The target is a DUF4136 domain-containing protein from Kiloniella: MKKTLSYVTISLLLTGCAASGYDSLRSTYYSLAYTKGDALLAANGQAIKVNVVSKDGKEALEKNVSTGLNKYGPKWLDAKYAPASAIQNKSPYQMKWAFNVPESGNAISICREDYDSNPENFAINNTSVVLAAFCVDNRTLTSLRARVYSAPDTEEFSKTIGLIGRKLLTTTNPERFDDCTNFDDCT

The starting design is a minibinder of 63 residues: MSMKEELEALLREFERELPEALRNDDIREVYRALKDAAREGGSEERYRFMYNFLQRLMEKGRQ

Predicted starting complex, target first:
């Protein structure tokens, strides 16, 4: 039907429709180190790298994820997002996205430098599991696990990606009760 | 001096020279991220990135 449907979505779903389920988000993680300031640093003066962790379709997925983030990402953040393959900046910040992840996948580890080299991080059979994270220095600041059934070239996919971005790049950290914002010098 | 120590020194200079900048909520949150990074372990690349950012911020504040 559609020639532009994602390899991840279509190539292995011979018995079912890729769009039959609802996209959903679960298991959001916020490091105590995360603050709004990290997102502001990442976005200032340069695009935030979108790095897709995948054996196949990496560049196309990076493009589609970047499109979704640019269109539907957090409105409070004046940010541009671009495929990691298209950016050569030296920022320590990036977003990492893993598609077709095993059901046991854990979003906290996705920022590790050696994540791509472990074959156990990639499902043998096609899955709807997506891991996403905001990273600094190969460390996870925020992450979540999602199920994404929508095809990458659809508006539904873009909206789901944007929602994930809004959950990863927040103005507050629900796990942090730091008083820095409550006193006048943060020294 | 390591880049971590250089960032720490520049943060002290910022506090001394431009304390009024911390009235801006976004600048205060960036400052908080810089302070947190200076206290935890991190790469030289991260510290250099943050040092360069803080220098540019301070240059704008001195205009």
């Amino acid at each position: 039907m559609k020639k532009t449907l994602s390899y991840v979505t279509i190539s292995l779903l011979l018995t079912g429709c890729a769009a039959s389920g609802y996209d959903s988000l679960r298991s959001t993680y916020y490091s105590l180190a995360y603050t709004k300031g990290d997102a502001l640093l990442a976005a200032n003066g340069q695009a935030i790298k979108v790095n897709v962790v995948s054996k196949d379709g990496k560049e196309a997925l990076e493009k589609n994820v970047s499109t979704g983030l640019n269109k539907y990402g957090p409105k409070w953040l004046d940010a541009k997002y671009a495929p990691a393959s298209a950016i050569q900046n030296k920022s320590p910040y990036q977003m990492k996205w893993a598609f077709n992840v095993p059901e046991s996948g854990n979003a906290i580890s996705i920022c590790r430098e050696d994540y791509d080299s472990n074959p156990e991080n990639f499902a043998i059979n096609n899955t709807s599991v997506v891991l996403a994270a905001f990273c600094v220095d190969n460390r996870t600041l925020t992450s979540l696990r999602a199920r994404v059934y929508s095809a990458p070239d659809t508006e539904e996919f873009s909206k789901t990606i944007g929602l994930i971005g809004r959950k990863l790049l927040t103005t507050t950290n629900p796990e942090r009760f730091d008083d820095c914002t409550n006193f006048d010098d943060c020294t | 001096m390591s880049m971590k120590e250089e960032l720490e020194a520049l943060l002290r200079e910022f506090e001394r020279e431009l304390p009024e900048a911390l009235r801006n909520d976004d600048i205060r949150e960036v400052y908080r991220a810089l302070k947190d990074a200076a206290r935890e372990g991190g790469s030289e690349e991260r510290y250099r990135f943050m040092y360069n950012f803080l220098q540019r911020l301070m240059e704008k504040g001195r205009q």

The site centres on a target helix that carries Lys36, Gly37, Leu40 and Leu41. Around it lie a patch formed by Gln46, Ser91, Pro92 and Tyr93, and the charged residues Asp137, Arg139, Arg176 and Asp178. The binder meets this surface with its second and third helices and the loop between them. Every structure and every effect on binding described here is a computational prediction rather than a measurement. Each mutant is made from the current lead, initially the starting design, and compared with it.

Binder Asp26, in the second helix, forms a salt bridge with target Lys36 and rests against Leu40. Does Asp26→Pro undermine what the current lead already does well?

Yes, predicted binding falls sharply, and the mutation is dropped. The mutant cannot be placed reliably on the target, so its contacts are unknown. Proline removes the charge that pairs with Lys36 and also constrains the backbone, and either could contribute.

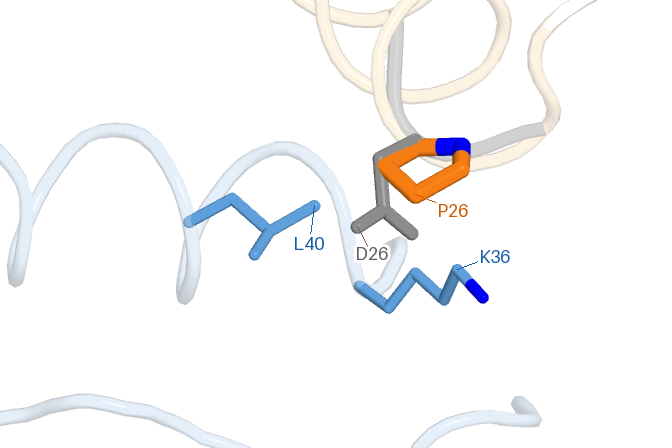
Asp26→Pro beside target Lys36 and Leu40, with the old side chain in gray, the new one in orange and the target's residues in blue. Throughout, dashed lines are the polar contacts of just the one model drawn; a bond that most other predictions lack is treated as absent in the text.

Binder Arg32, in the second helix, pairs with target Asp178 and lies against Cys180 and the similarly charged Arg176. Is binding tighter or looser after Arg32→Leu?

It is predicted to be much looser, so arginine stays. The leucine touches only target Cys186. Losing the salt bridge probably costs more than is gained by removing a positive charge near Arg176.

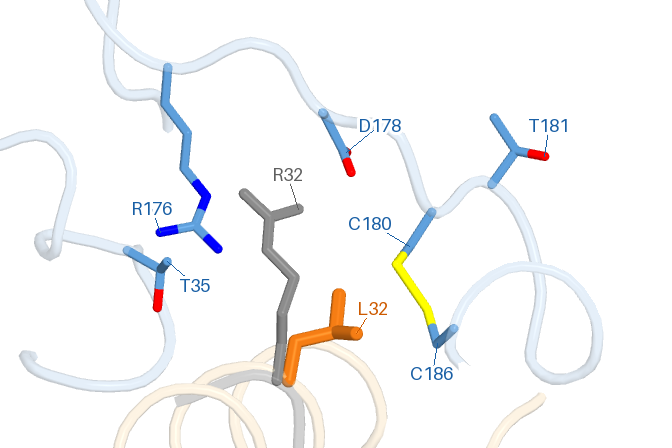
Arg32→Leu with target Arg176, Asp178, Cys180 and Cys186.

Binder Leu22, in the first helix, has no consistent contact with the target. Should Leu22→Tyr take priority when choosing which binders to make?

No, expected binding drops steeply, and the lead is unchanged. The tyrosine reaches target Thr181, Asn182 and Phe183, so the contacts alone do not explain the loss. The larger ring may disturb the binder's own packing.

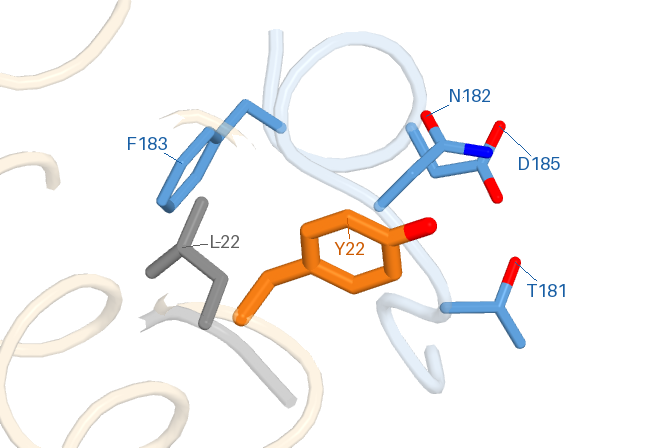
Leu22→Tyr with target Thr181, Asn182, Phe183 and Asp185.

Binder Phe49, in the third helix, nestles among target Leu41, Gln46, Ser91, Pro92 and Tyr93. Does Phe49→Tyr do anything to binding at all?

Yes, it strengthens predicted binding, and this mutant becomes the current lead. The ring still lies against Leu41, Ser91, Pro92 and Tyr93, and the residue now hydrogen bonds to Gln46 and the backbone of Leu41. The likely benefit is that the added hydroxyl finds polar partners without sacrificing the aromatic fit.

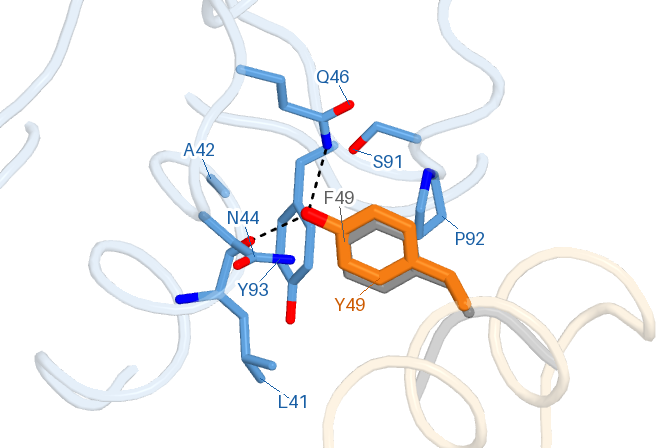
Phe49→Tyr with target Leu41, Gln46, Ser91, Pro92 and Tyr93.

Binder Asp26 contacts target Lys36 and Leu40, while Gly41, in the binder's loop, makes a backbone hydrogen bond to target Arg139. What is the call on Asp26→Met/Gly41→Asp: keep, cut or indifferent?

Cut, because computed binding is far worse. Met26 still leans on Leu40 but cannot form the salt bridge, and Asp41 holds no lasting contact with the target. Two polar links disappear together, so the loss cannot be assigned to either mutation alone.

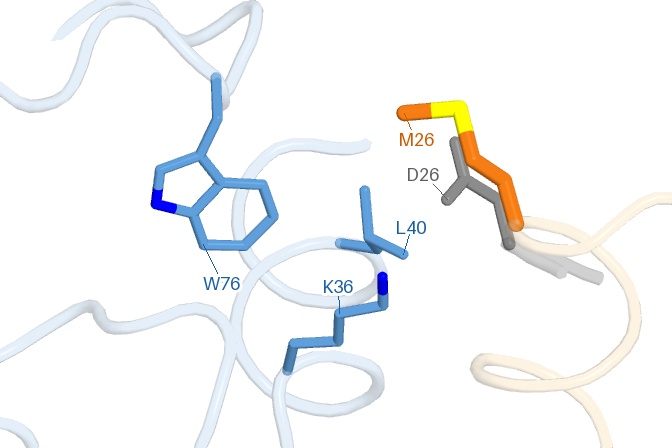
Asp26→Met with target Lys36, Leu40 and Trp76.

Binder Val30, in the second helix, sits against target Leu40 and Leu41. Where does the Val30→His mutant stand relative to the current lead?

It falls far behind in predicted binding and is set aside. Histidine touches Leu40 but not Leu41, and the binder shifts on the target. Binder Asp26 loses both Lys36 and Leu40, while binder Glu29 trades its packing against Lys36 for a salt bridge to it. Binder Ala33 now meets target Leu40, and binder Glu40 pairs with target Arg176. A bulky, polar ring seems to fit poorly against the two leucines, and the new contacts apparently do not compensate.

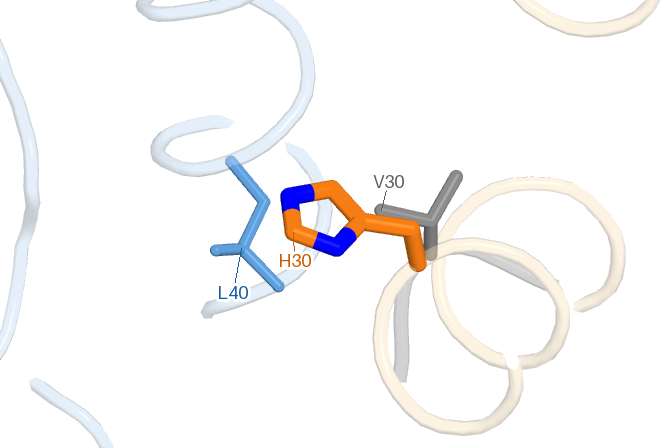
Val30→His beside target Leu40, with the old binder laid onto the new pose.

Binder Lys60, late in the third helix, makes no regular contact with the target. Does Lys60→Arg undermine the current lead's hold?

No, it keeps pace in modelled binding, and the lead retains lysine. Arginine does not engage the target either, and a swap that preserves charge away from the interface would be expected to matter little.

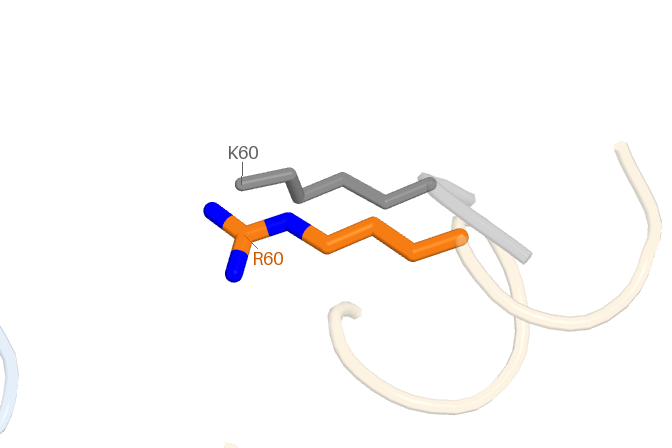
Lys60→Arg, with no target residue close enough to be drawn.

Binder Asp36, in the second helix, pairs with target Arg176 in the starting design, but in the current lead it only grazes that residue and target Ala33. Is binding tighter or looser after Asp36→Ile?

Tighter, by prediction, and Ile36 joins Tyr49 in the current lead. The isoleucine settles against target Ala33. A nonpolar contact plausibly serves better here than a carboxylate that gives up some surrounding water without gaining a firm partner.

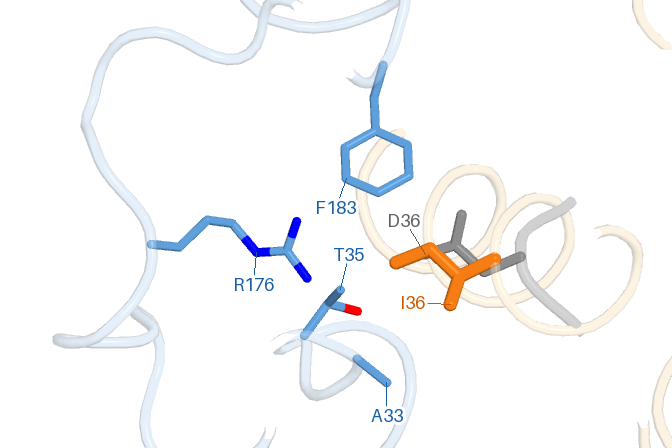
Asp36→Ile with target Ala33, Thr35, Arg176 and Phe183.

In the binder's second helix, Glu29 lies against target Lys36, and Glu40 now only brushes target Ala33 and Arg139. Does Glu29→Ser/Glu40→Asp deserve priority among binders to make?

Not particularly, since predicted binding is about the same, and neither mutation is carried forward. Ser29 keeps the Lys36 contact and makes a backbone hydrogen bond to target Thr35, while Asp40 scarcely reaches Arg139. Elsewhere, binder Arg28 gains a hydrogen bond to the backbone of target Cys180, and binder Val30 meets target Gly37. These additions bring no evident net benefit.

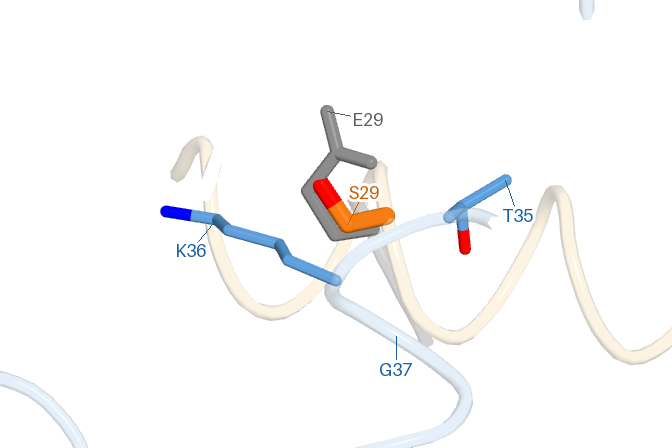
Glu29→Ser with target Thr35, Lys36 and Gly37.

Binder Glu40 skims target Ala33 and Arg139, and Gly42, in the binder's loop, lightly touches target Asp137 and Arg139. Does Glu40→Asp/Gly42→Ser do anything to binding at all?

Not really: the computed effect is neutral, and the lead stands. Both new residues remain at the margin of the interface. Binder Arg46 gains a salt bridge with target Asp38, but target Asp137 loses its packing with Arg46 and its hydrogen bond to the backbone of binder Ser43. The gain and losses may cancel.

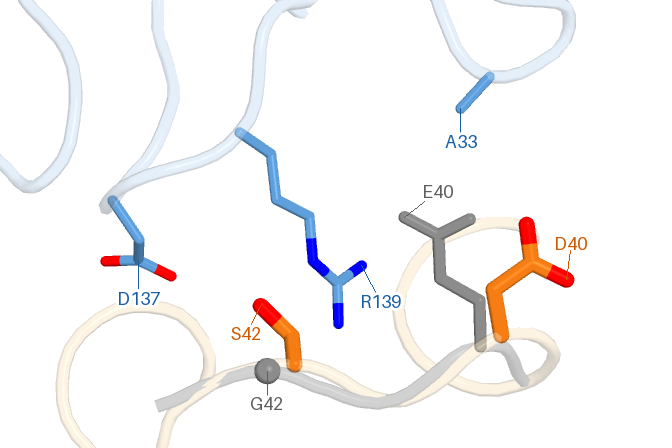
Glu40→Asp/Gly42→Ser with target Ala33, Asp137 and Arg139.

In the binder's third helix, Glu45 has only glancing contact with target Lys90 and Ser91, while Phe53 rests on target Leu41 and Asn44. What is the call on Glu45→Asp/Phe53→Tyr: keep, cut or indifferent?

Indifferent, as predicted binding is flat, and the pair is not adopted. Asp45 has no stable target contact, and Tyr53 touches the same residues as the phenylalanine. Unlike the hydroxyl at binder position 49, this one finds no hydrogen bond on the target, which may be why no gain appears.

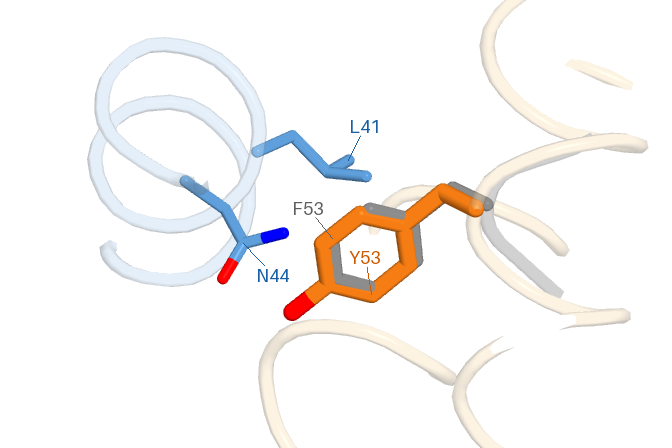
Phe53→Tyr with target Leu41 and Asn44.

Binder Asp26 still pairs with target Lys36 and lies against Leu40. Where does the Asp26→Val mutant stand relative to the current lead?

It is far behind in expected binding, so aspartate stays. Valine loses the salt bridge and hardly reaches Leu40. Proline, methionine and valine all lack the negative charge, which points to the Lys36 pairing as the common loss, although the methionine comes with a second mutation.

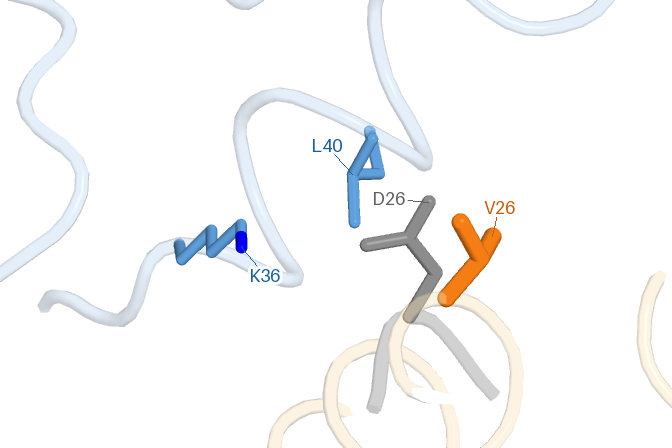
Asp26→Val with target Lys36 and Leu40.

Binder Val30 remains against target Leu40 and Leu41. Does Val30→Leu undermine what the current lead does well?

Yes, predicted binding weakens, though the drop is smaller than with histidine, and valine is retained. Leu30 keeps both contacts and adds target Gly37, while binder Arg39 reaches target Thr187. Since both larger replacements do worse, the space here probably suits a compact side chain, even when the alternative is also hydrophobic.

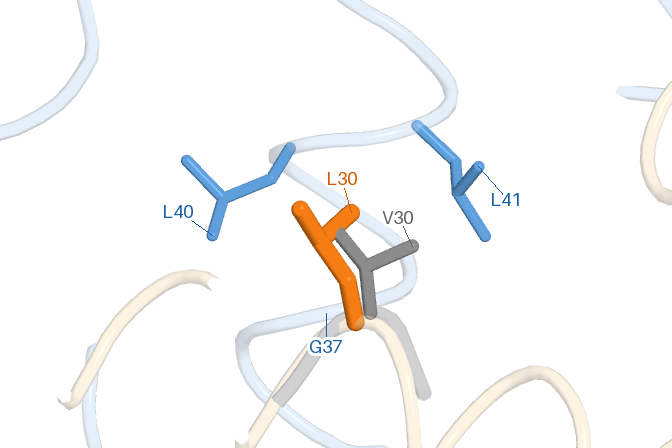
Val30→Leu with target Gly37, Leu40 and Leu41.

Binder Ala21, in the first helix, and Ala38, in the second, have no persistent contact with the target. Is binding tighter or looser after Ala21→Leu/Ala38→Leu?

It is computed to be tighter, and both mutations enter the current lead. Neither leucine engages the target. Binder Arg46 gains a salt bridge with target Asp38, and binder Leu34 loses contact with target Leu41. That bridge also appears in a neutral mutant, so the contacts do not clearly explain the gain. The leucines may stabilize the binder's helices, but neither can be credited alone.

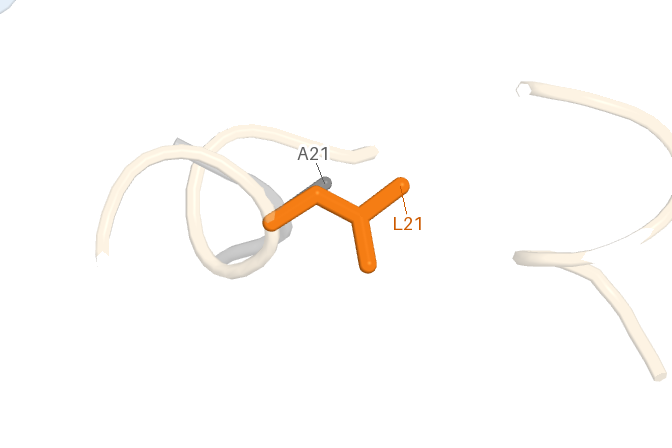
Ala21→Leu, with no target residue near enough to be shown.

Binder Arg56, in the third helix, just grazes target Asn44. Should Arg56→Glu take priority when choosing which binders to make?

There is no particular reason, since predicted binding is essentially unchanged, and the lead keeps arginine. Glutamate makes no sustained target contact. Tolerance of a charge reversal suggests that this position contributes little to the interface.

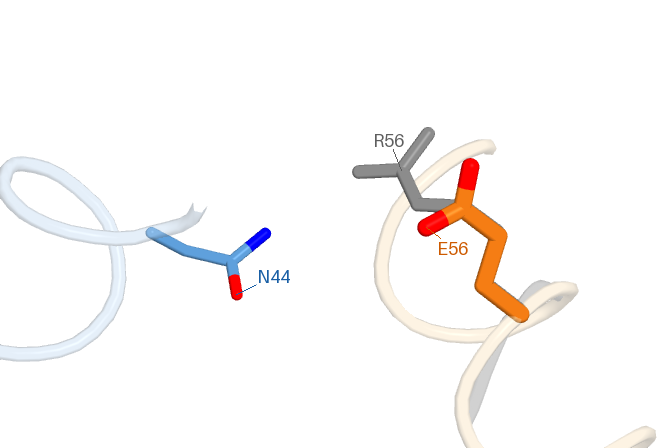
Arg56→Glu with target Asn44.

The best design overall carries Ala21→Leu/Asp36→Ile/Ala38→Leu/Phe49→Tyr. It is predicted to bind far better than the starting design, and its interface is modelled with confidence.

Its sequence is: MSMKEELEALLREFERELPELLRNDDIREVYRALKIALREGGSEERYRYMYNFLQRLMEKGRQ

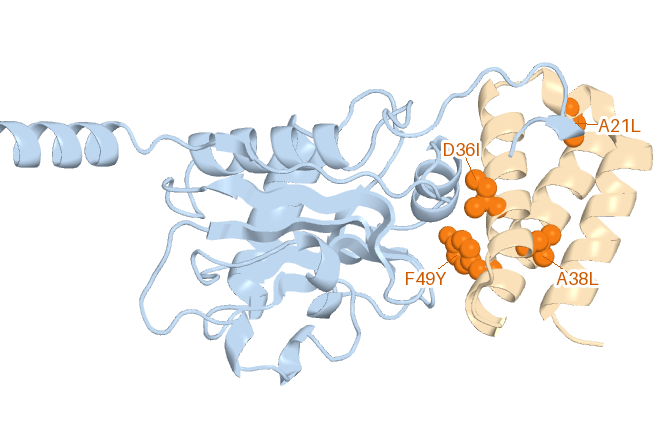
The whole final complex, with the target in pale blue, the binder in pale orange and the side chains that differ from the start as orange spheres.

The predictions favor a binder that covers target Leu40 and Leu41 with closely fitting side chains and places polar partners around them. On the binder, that means a compact valine at 30, a tyrosine at 49 that both packs and hydrogen bonds, and an aromatic ring at 53, where phenylalanine and tyrosine both appear acceptable. They also favor aspartate at 26 for target Lys36, arginine at 32 for target Asp178, and a nonpolar isoleucine at 36 for target Ala33. The best design keeps binder Gly41, Ser43 and Arg46 in contact with target Arg139, Asp137 and Asp38 respectively, and its leucines at 21 and 38, tested only together, seem to help indirectly.

The predictions argue against removing the charges at binder positions 26 and 32, enlarging the side chain at 30, or putting tyrosine at 22. The mutations tried at 29, 40, 42, 45, 56 and 60 make little computed difference. Extra contacts alone do not assure better predicted binding, so the safer choice is a side chain that matches the size and chemistry of its target neighbours and leaves the Lys36 and Asp178 salt bridges intact.